# Side-chain recognition in a minibinder for a DUF757 protein

The target is a DUF757-domain-containing protein from Wallemia mellicola.

Target sequence: MSVSAPAPKSFKAETAENLDDIEKQFAVKAVEQSDVYWNIITKIKPSLLKLTPIDDEIVESFKETFPELQGDNIIKLNEDDMKSPKGKEKWRNWIMKFEKKVEFYNFGTLLRTDATGEYDQFNTMFVTRMHFYAVEITRNRLGINDKIWEKAQASK

Starting binder: EDEAGLYFDELFNRQIRSSDNEELFEELAERFPPEHGDFPEERFRRRVRRLFRSRGSRFFRRRRRRR

Every structure and binding outcome here is predicted, and none is measured.

## 1. Binder positions 8, 15 and 16

Three substitutions enter the first helix: Phe8 to Trp, Gln15 to Tyr and Ile16 to Leu. Phe8 rests among target Val36, Tyr37, Ile40, Leu51 and Phe132, Gln15 grazes target Lys29 and Gln33, and Ile16 meets target Phe104 and Phe107.

Computed binding goes down, and the starting binder remains the working design. No reliable pose emerges. Tryptophan may be too bulky here, but the substitutions cannot be judged separately.

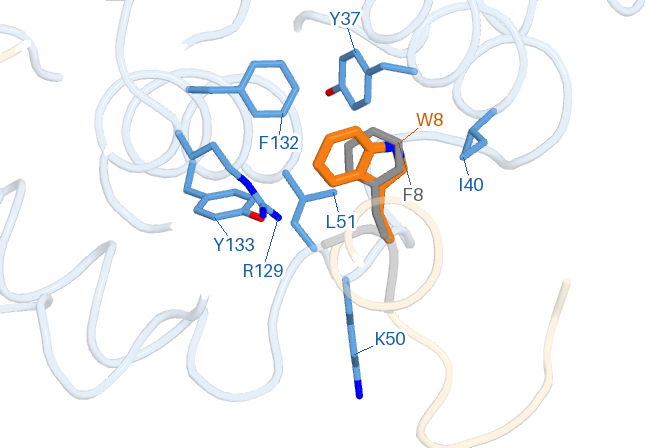
Phe8 to Trp near target Tyr37, Leu51 and Phe132, with the old side chain gray, the new one orange and target residues blue. These views use one predicted model apiece and draw its polar contacts as dashes; the text follows the consensus of the predictions, so the two can differ.

## 2. Binder positions 1, 7 and 60

This step changes Glu1 to Gln, Tyr7 to Thr and Phe60 to Met. Only Tyr7 has steady contacts, along the target loop from Lys50 to Pro53.

Computed binding goes up, and all three are kept. Thr7 touches only target Thr52, Gln1 brushes target Ile44, and Met60 stays free. The tyrosine ring seems dispensable, though the contacts do not explain the gain.

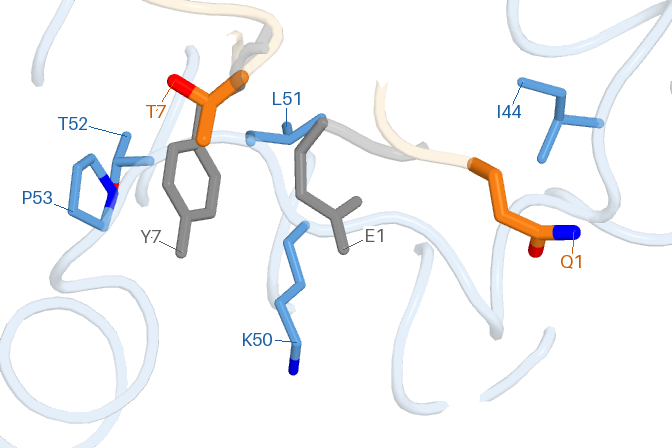
Tyr7 to Thr and Glu1 to Gln, with target Ile44 and Lys50 to Pro53.

## 3. Binder positions 25 and 32

Phe25 to Gln is paired with Phe32 to Asn. From the second helix, Phe25 contacts target Phe26, Lys29 and Phe107, while Phe32, in a loop, skims target Leu19 and Glu23.

The pair lowers computed binding and is dropped. Gln25 loses Lys29, and Asn32 only grazes Glu23. A polar amide probably suits the two target rings poorly, although either substitution could be responsible.

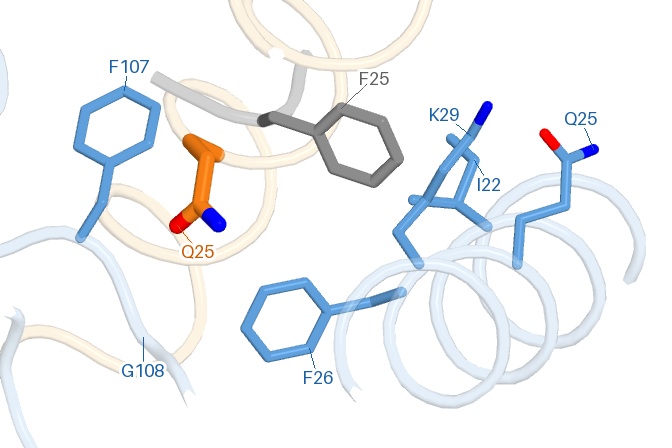
Phe25 to Gln beside target Phe26, Lys29 and Phe107.

## 4. Binder position 58

Arg58 to Gly removes a tail side chain with no steady target contact.

Computed binding holds about level, so the working design keeps arginine. Glycine makes no contact either, consistent with a position outside the interface.

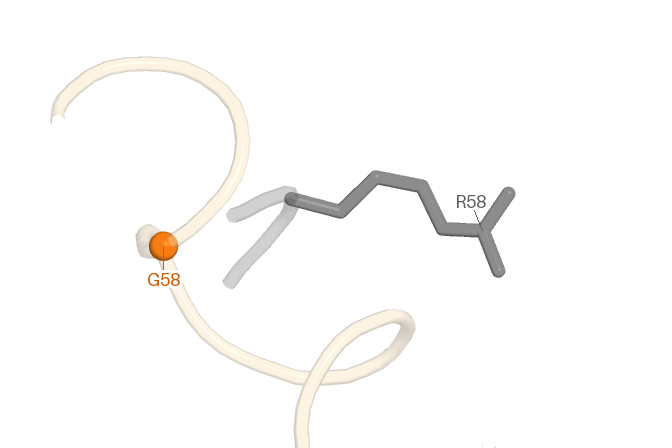
Arg58 to Gly, with the old binder laid onto the new pose and no target residue close enough to draw.

## 5. Binder position 8

Phe8 to Leu replaces the ring lying against target Tyr37, Ile40, Leu51 and Phe132.

Computed binding rises, and Leu8 joins the working design. It gives up Ile40 but makes a backbone hydrogen bond with Leu51. Next door, binder Asp9 gains a salt bridge to target Arg129 and a hydrogen bond to target Tyr133. The smaller hydrophobe may let this end of the helix seat better.

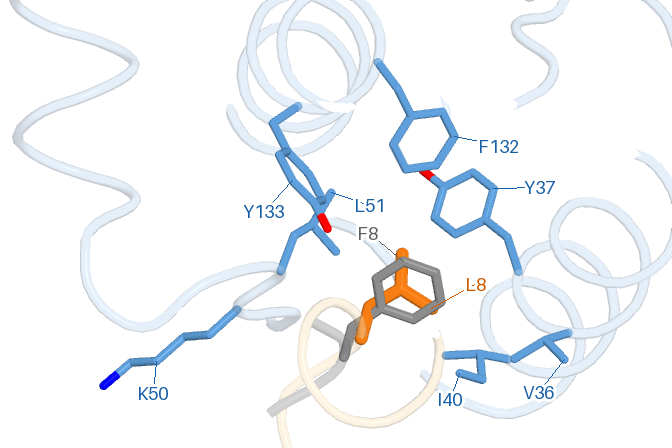
Phe8 to Leu among target Tyr37, Ile40, Leu51 and Phe132.

## 6. Binder position 16

Ile16 to Thr puts a hydroxyl into a side chain touching target Lys29, Phe104 and Phe107.

Computed binding falls, so isoleucine stays. Thr16 hydrogen-bonds to target Arg129 but loses Lys29, and binder Asp9 loses both new interactions. One hydrogen bond apparently cannot repay the lost nonpolar surface.

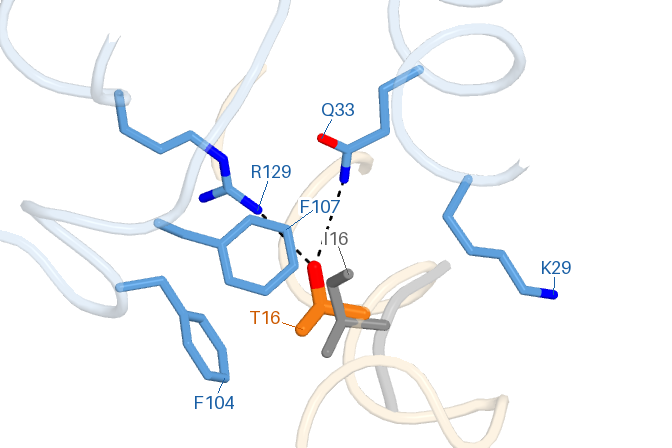
Ile16 to Thr near target Lys29, Phe104, Phe107 and Arg129.

## 7. Binder position 41

Glu41 to Arg reverses a charge in the third helix, where glutamate forms salt bridges with target Lys83 and Lys88.

Computed binding goes down sharply, and the substitution is discarded. Arg41 finds no steady partner. Both bridges vanish, and the lysines probably repel the new positive charge.

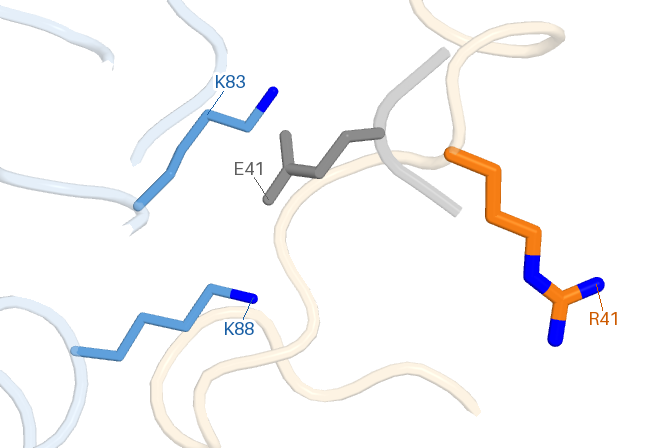
Glu41 to Arg with target Lys83 and Lys88.

## 8. Binder position 34

Pro34 to Lys alters the loop between the second and third helices, where proline lies against the target strand of Phe126, Val127 and Thr128.

The drop in computed binding is large, and proline stays. The complex has no dependable pose to inspect. Proline restricts the backbone, so a flexible, charged replacement may unsettle the loop.

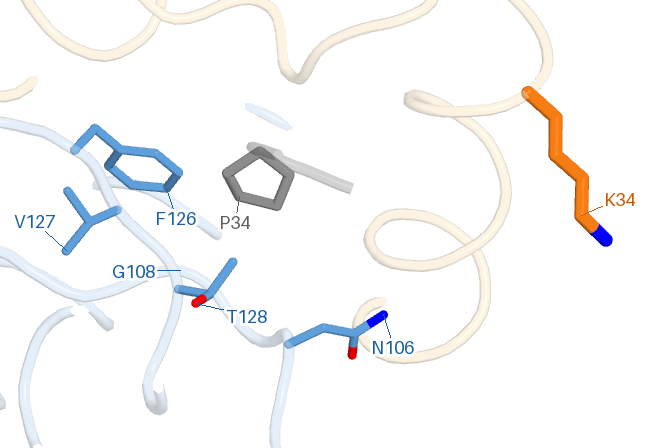
Pro34 to Lys, with the variant laid onto the earlier pose beside target Phe126, Val127 and Thr128.

## 9. Binder positions 26 and 35

This step changes Glu26 to Arg and Glu35 to Arg. Glu26 leans on target Phe104 and Phe107, and Glu35 on target Arg92, Ile95 and Thr128.

Computed binding barely moves, and neither is adopted. Arg26 keeps both rings and pairs with target Glu103, while Arg35 trades its contacts for a salt bridge with target Glu99. Binder Pro34 loses some strand packing, so gains and losses may cancel.

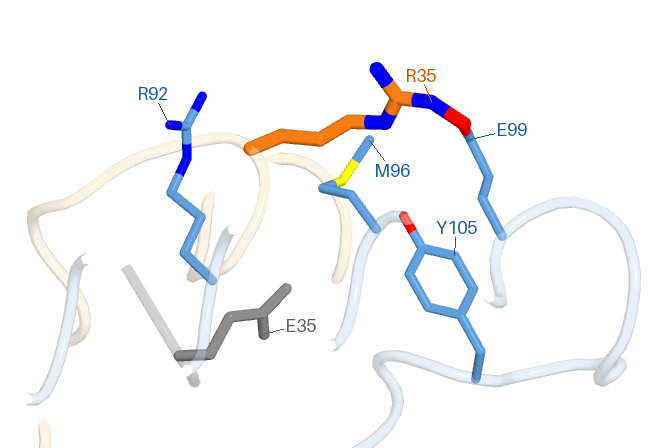
Glu35 to Arg near target Arg92 and Glu99, with the old binder laid onto the new pose.

## 10. Binder position 34

Pro34 to Glu puts a negative charge at the loop position touching target Phe126, Val127 and Thr128.

Down goes computed binding, and proline is retained. Glu34 makes no steady contact, and binder Glu35 loses target Arg92 and Thr128. Since both charges fare worse, proline's compact, rigid ring is probably what matters.

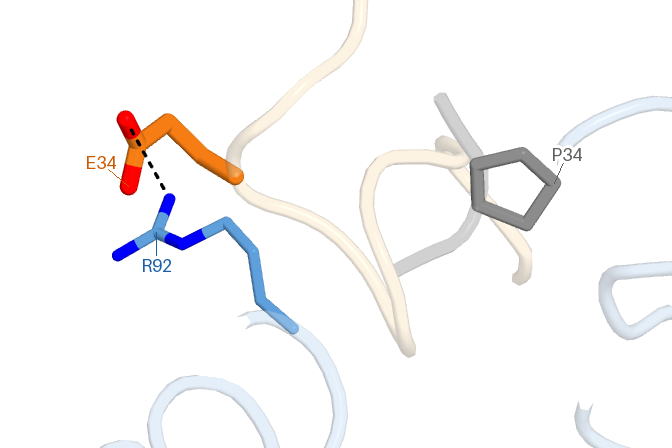
Pro34 to Glu near target Arg92, with the old binder laid onto the new pose.

## 11. Binder positions 15 and 44

Gln15 to Ile accompanies Phe44 to Val. Gln15 lightly touches target Lys29, Glu32, Gln33 and Val36. Phe44, in the third helix, contacts target Glu23, Phe26, Ala27 and Phe126.

Computed binding declines, and both are set aside. Ile15 sits more firmly against its neighbors, but Val44 no longer reaches Phe26. Losing that ring-to-ring contact is a plausible cause, though not an isolated one.

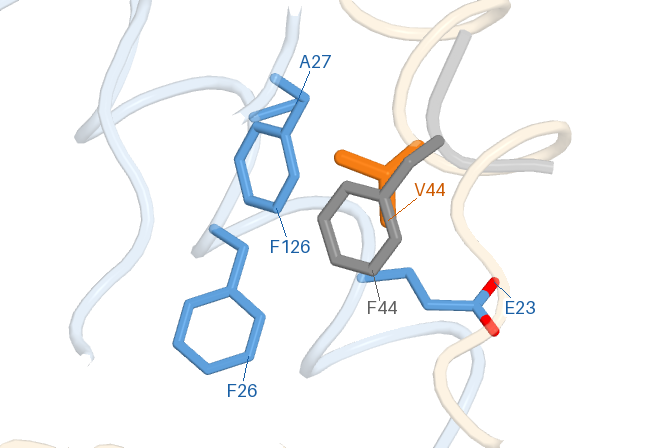
Phe44 to Val among target Glu23, Phe26, Ala27 and Phe126.

## 12. Binder positions 25 and 44

Phe25 to Leu is combined with Phe44 to Val. Both rings touch target Phe26, and Phe25 also meets target Gln25, Lys29 and Phe107.

With these substitutions computed binding goes down, so both rings remain. Leu25 loses Gln25 and Lys29, and Val44 again misses Phe26. Smaller hydrophobes seem to cover this surface less well.

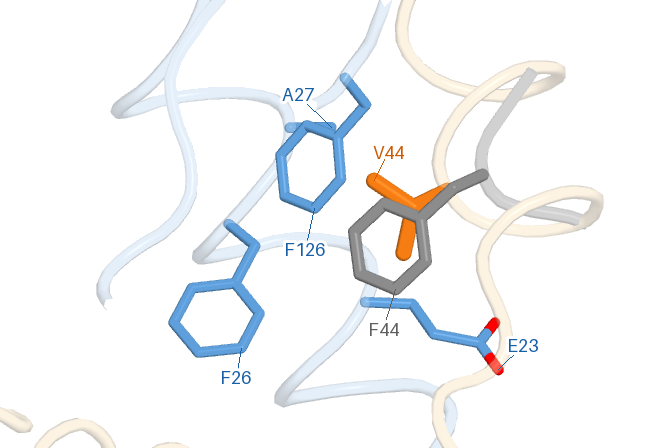
Phe44 to Val with target Glu23, Phe26, Ala27 and Phe126.

## 13. Binder positions 31 and 43

The substitutions are Arg31 to His and Arg43 to Lys. Arg31 has no steady contact, whereas Arg43 forms a salt bridge with target Glu23.

Computed binding is essentially unchanged, as is the working design. His31 stays free and Lys43 preserves the bridge, suggesting that either positive side chain serves.

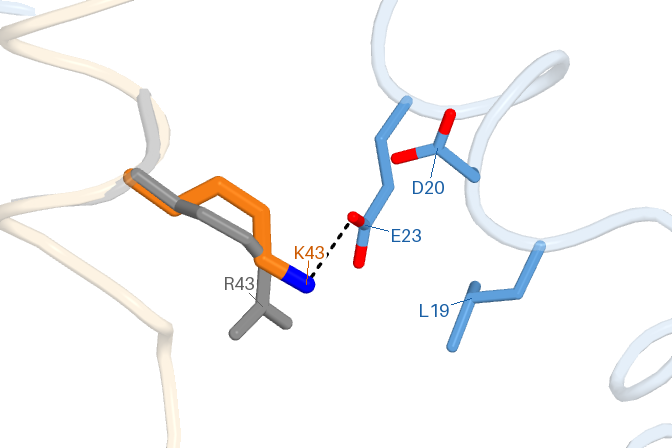
Arg43 to Lys near target Asp20 and Glu23.

## 14. Binder positions 11, 43 and 52

Leu11 to Thr, Arg43 to Tyr and Phe52 to Tyr come together. Leu11 touches target Val36, and Arg43 pairs with target Glu23. Phe52 nestles among target Val31, Leu110, Tyr119, Asp120, Gln121 and Thr124.

Computed binding falls steeply, and none is kept. Tyr52 retains its neighbors and adds a hydrogen bond to target Ser34, but Thr11 only grazes Val36 and Tyr43 cannot form the salt bridge. Those losses may dominate, though the extra hydroxyl could also carry a cost.

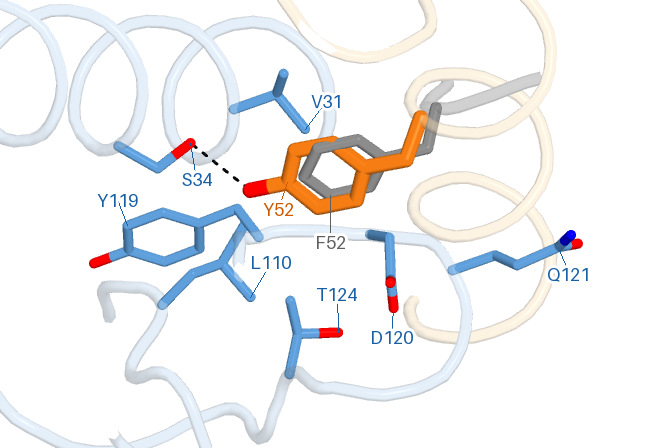
Phe52 to Tyr near target Val31, Ser34, Leu110 and Tyr119.

## 15. Binder positions 12, 52 and 55

This step changes Phe12 to Leu, Phe52 to Leu and Arg55 to Phe. Phe12 contacts target Gln33, Val36, Arg129 and Phe132, and Phe52 occupies the site by target Leu110. Arg55 touches target Val31 and pairs with target Asp35.

Computed binding goes far down, and the set is rejected. The pose shifts: Leu12 loses Phe132, Leu52 loses target Leu110, Tyr119 and Gln121, and Phe55 forfeits the salt bridge. Any of these losses could contribute.

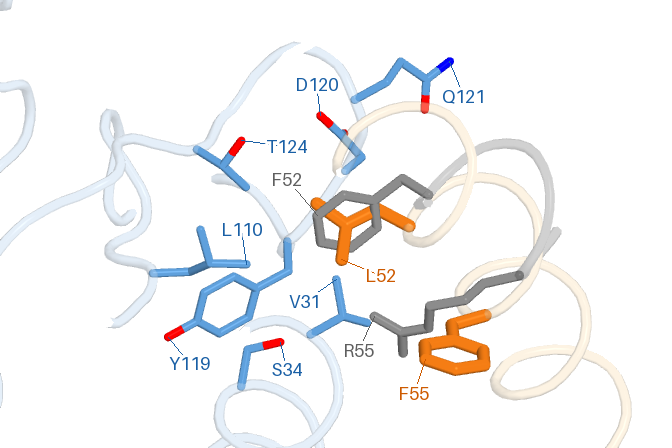
Phe52 to Leu and Arg55 to Phe near target Val31, Leu110, Tyr119 and Gln121.

## 16. Binder positions 28 and 58

Leu28 to Tyr is made alongside Arg58 to Gly. Leu28, in the second helix, touches target Glu23 and Phe26, while Arg58 has no steady partner.

Computed binding climbs, and both enter the working design. Tyr28 keeps those contacts, reaches target Phe11, Leu19 and Ile22, and hydrogen-bonds to Glu23. Since Gly58 alone made little difference in step 4, the tyrosine's broader reach probably explains the gain.

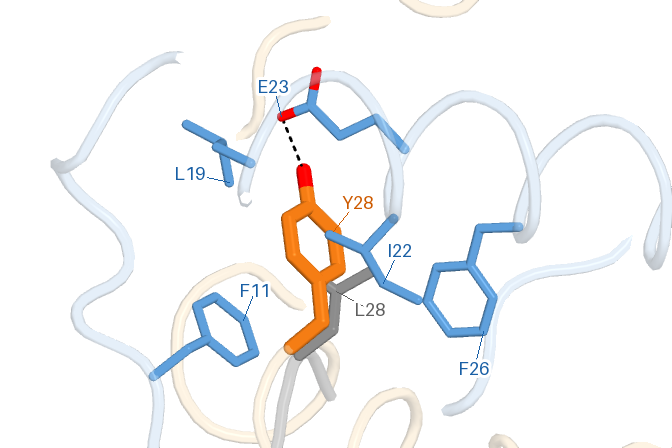
Leu28 to Tyr among target Phe11, Leu19, Ile22, Glu23 and Phe26.

## 17. Binder positions 33, 47 and 49

The substitutions are Pro33 to Thr, Arg47 to Gln and Arg49 to Tyr. Pro33 touches target Asn106. Arg47 bridges target Asp20 and Glu23, close to the like-charged Lys24, and Arg49 hydrogen-bonds to the backbone of target Gln121.

A large fall in computed binding rules out the trio. Thr33 and Tyr49 keep their neighbors, but the hydrogen bond disappears and Gln47 touches only Lys24. The lost salt bridges are the likeliest, though unproven, cause.

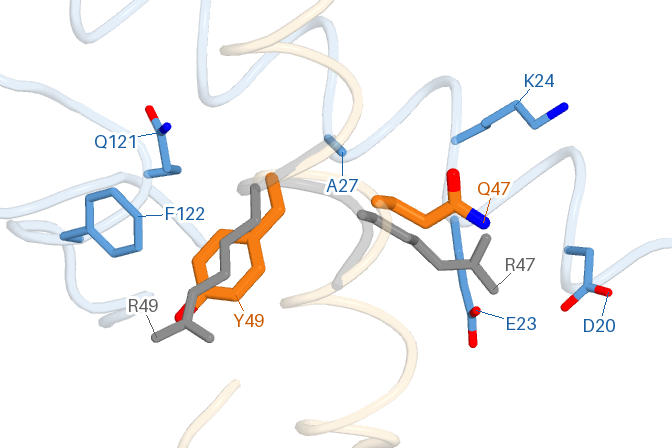
Arg47 to Gln and Arg49 to Tyr with target Asp20, Glu23, Lys24 and Gln121.

## 18. Binder position 21

Asn21 to Gln lengthens a loop side chain that hydrogen-bonds to target Gln25.

Computed binding stays much the same, and asparagine remains. Gln21 merely brushes target Asp21, Ile22 and Gln25, so the hydrogen bond appears to contribute little.

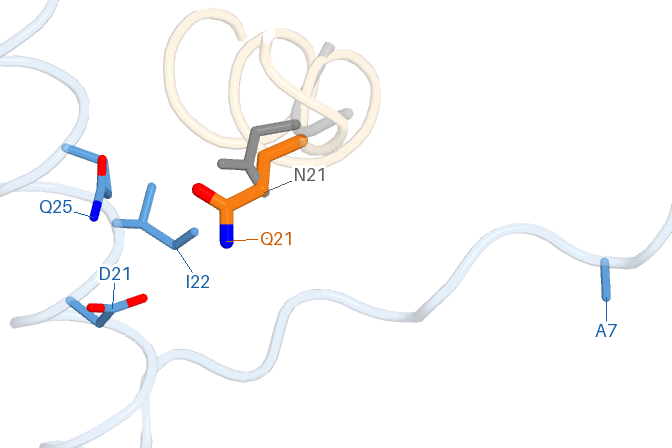
Asn21 to Gln near target Asp21, Ile22 and Gln25.

## 19. Binder position 15

Gln15 to Val shortens the side chain that skims target Lys29, Glu32, Gln33 and Val36.

Computed binding goes up, and valine is carried forward. It settles against Lys29 and Gln33, with a backbone hydrogen bond to Lys29, while binder Phe12 gains target Tyr37. A compact hydrophobe may fit more snugly. Tyrosine and isoleucine appeared here only with other substitutions, so their own effects remain unknown.

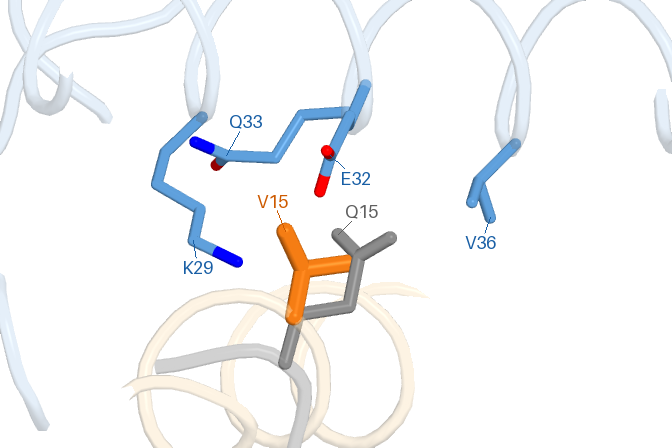
Gln15 to Val beside target Lys29, Glu32, Gln33 and Val36.

## What this target wants from a binder

The design from step 19 is the best overall, with a confidently predicted interface and computed binding far above that of the start. It carries Gln1, Thr7, Leu8, Val15, Tyr28, Gly58 and Met60.

Final binder: QDEAGLTLDELFNRVIRSSDNEELFEEYAERFPPEHGDFPEERFRRRVRRLFRSRGSGFMRRRRRRR

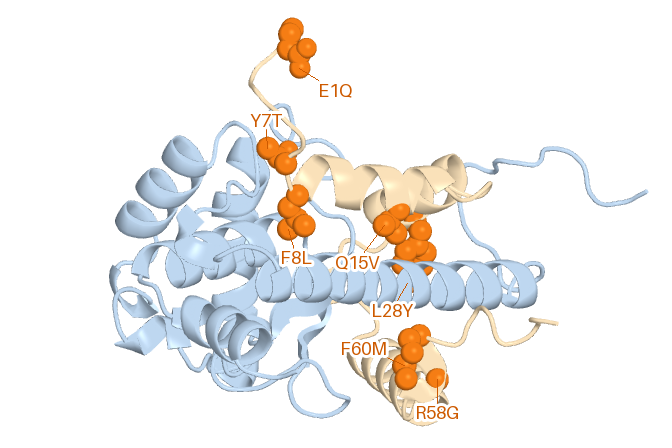
The final complex, with the target pale blue, the binder pale orange and side chains that differ from the start as orange spheres.

In the binder's first helix, the predictions favor moderately sized hydrophobes: Leu8 by target Leu51 and Phe132, Val15 by target Lys29, and Ile16 by target Phe104 and Phe107. Around target Phe26 they favor rings, namely binder Phe25, Tyr28 and Phe44. Binder Phe12 and Phe52 also look worth keeping, although the evidence for all four phenylalanines comes from combined substitutions. The binder's loop does best with Pro34 against the target strand.

Along the third helix, the predictions favor matched charges, most clearly binder Glu41 facing target Lys83 and Lys88. More tentatively, they favor Arg or Lys at 43 and Arg at 47 for target Glu23 and Asp20, and Arg at 55 for target Asp35. They argue against reversing the charge at 41, putting a charge at 34, making 16 polar or shrinking the interface phenylalanines at 12, 25, 44 and 52.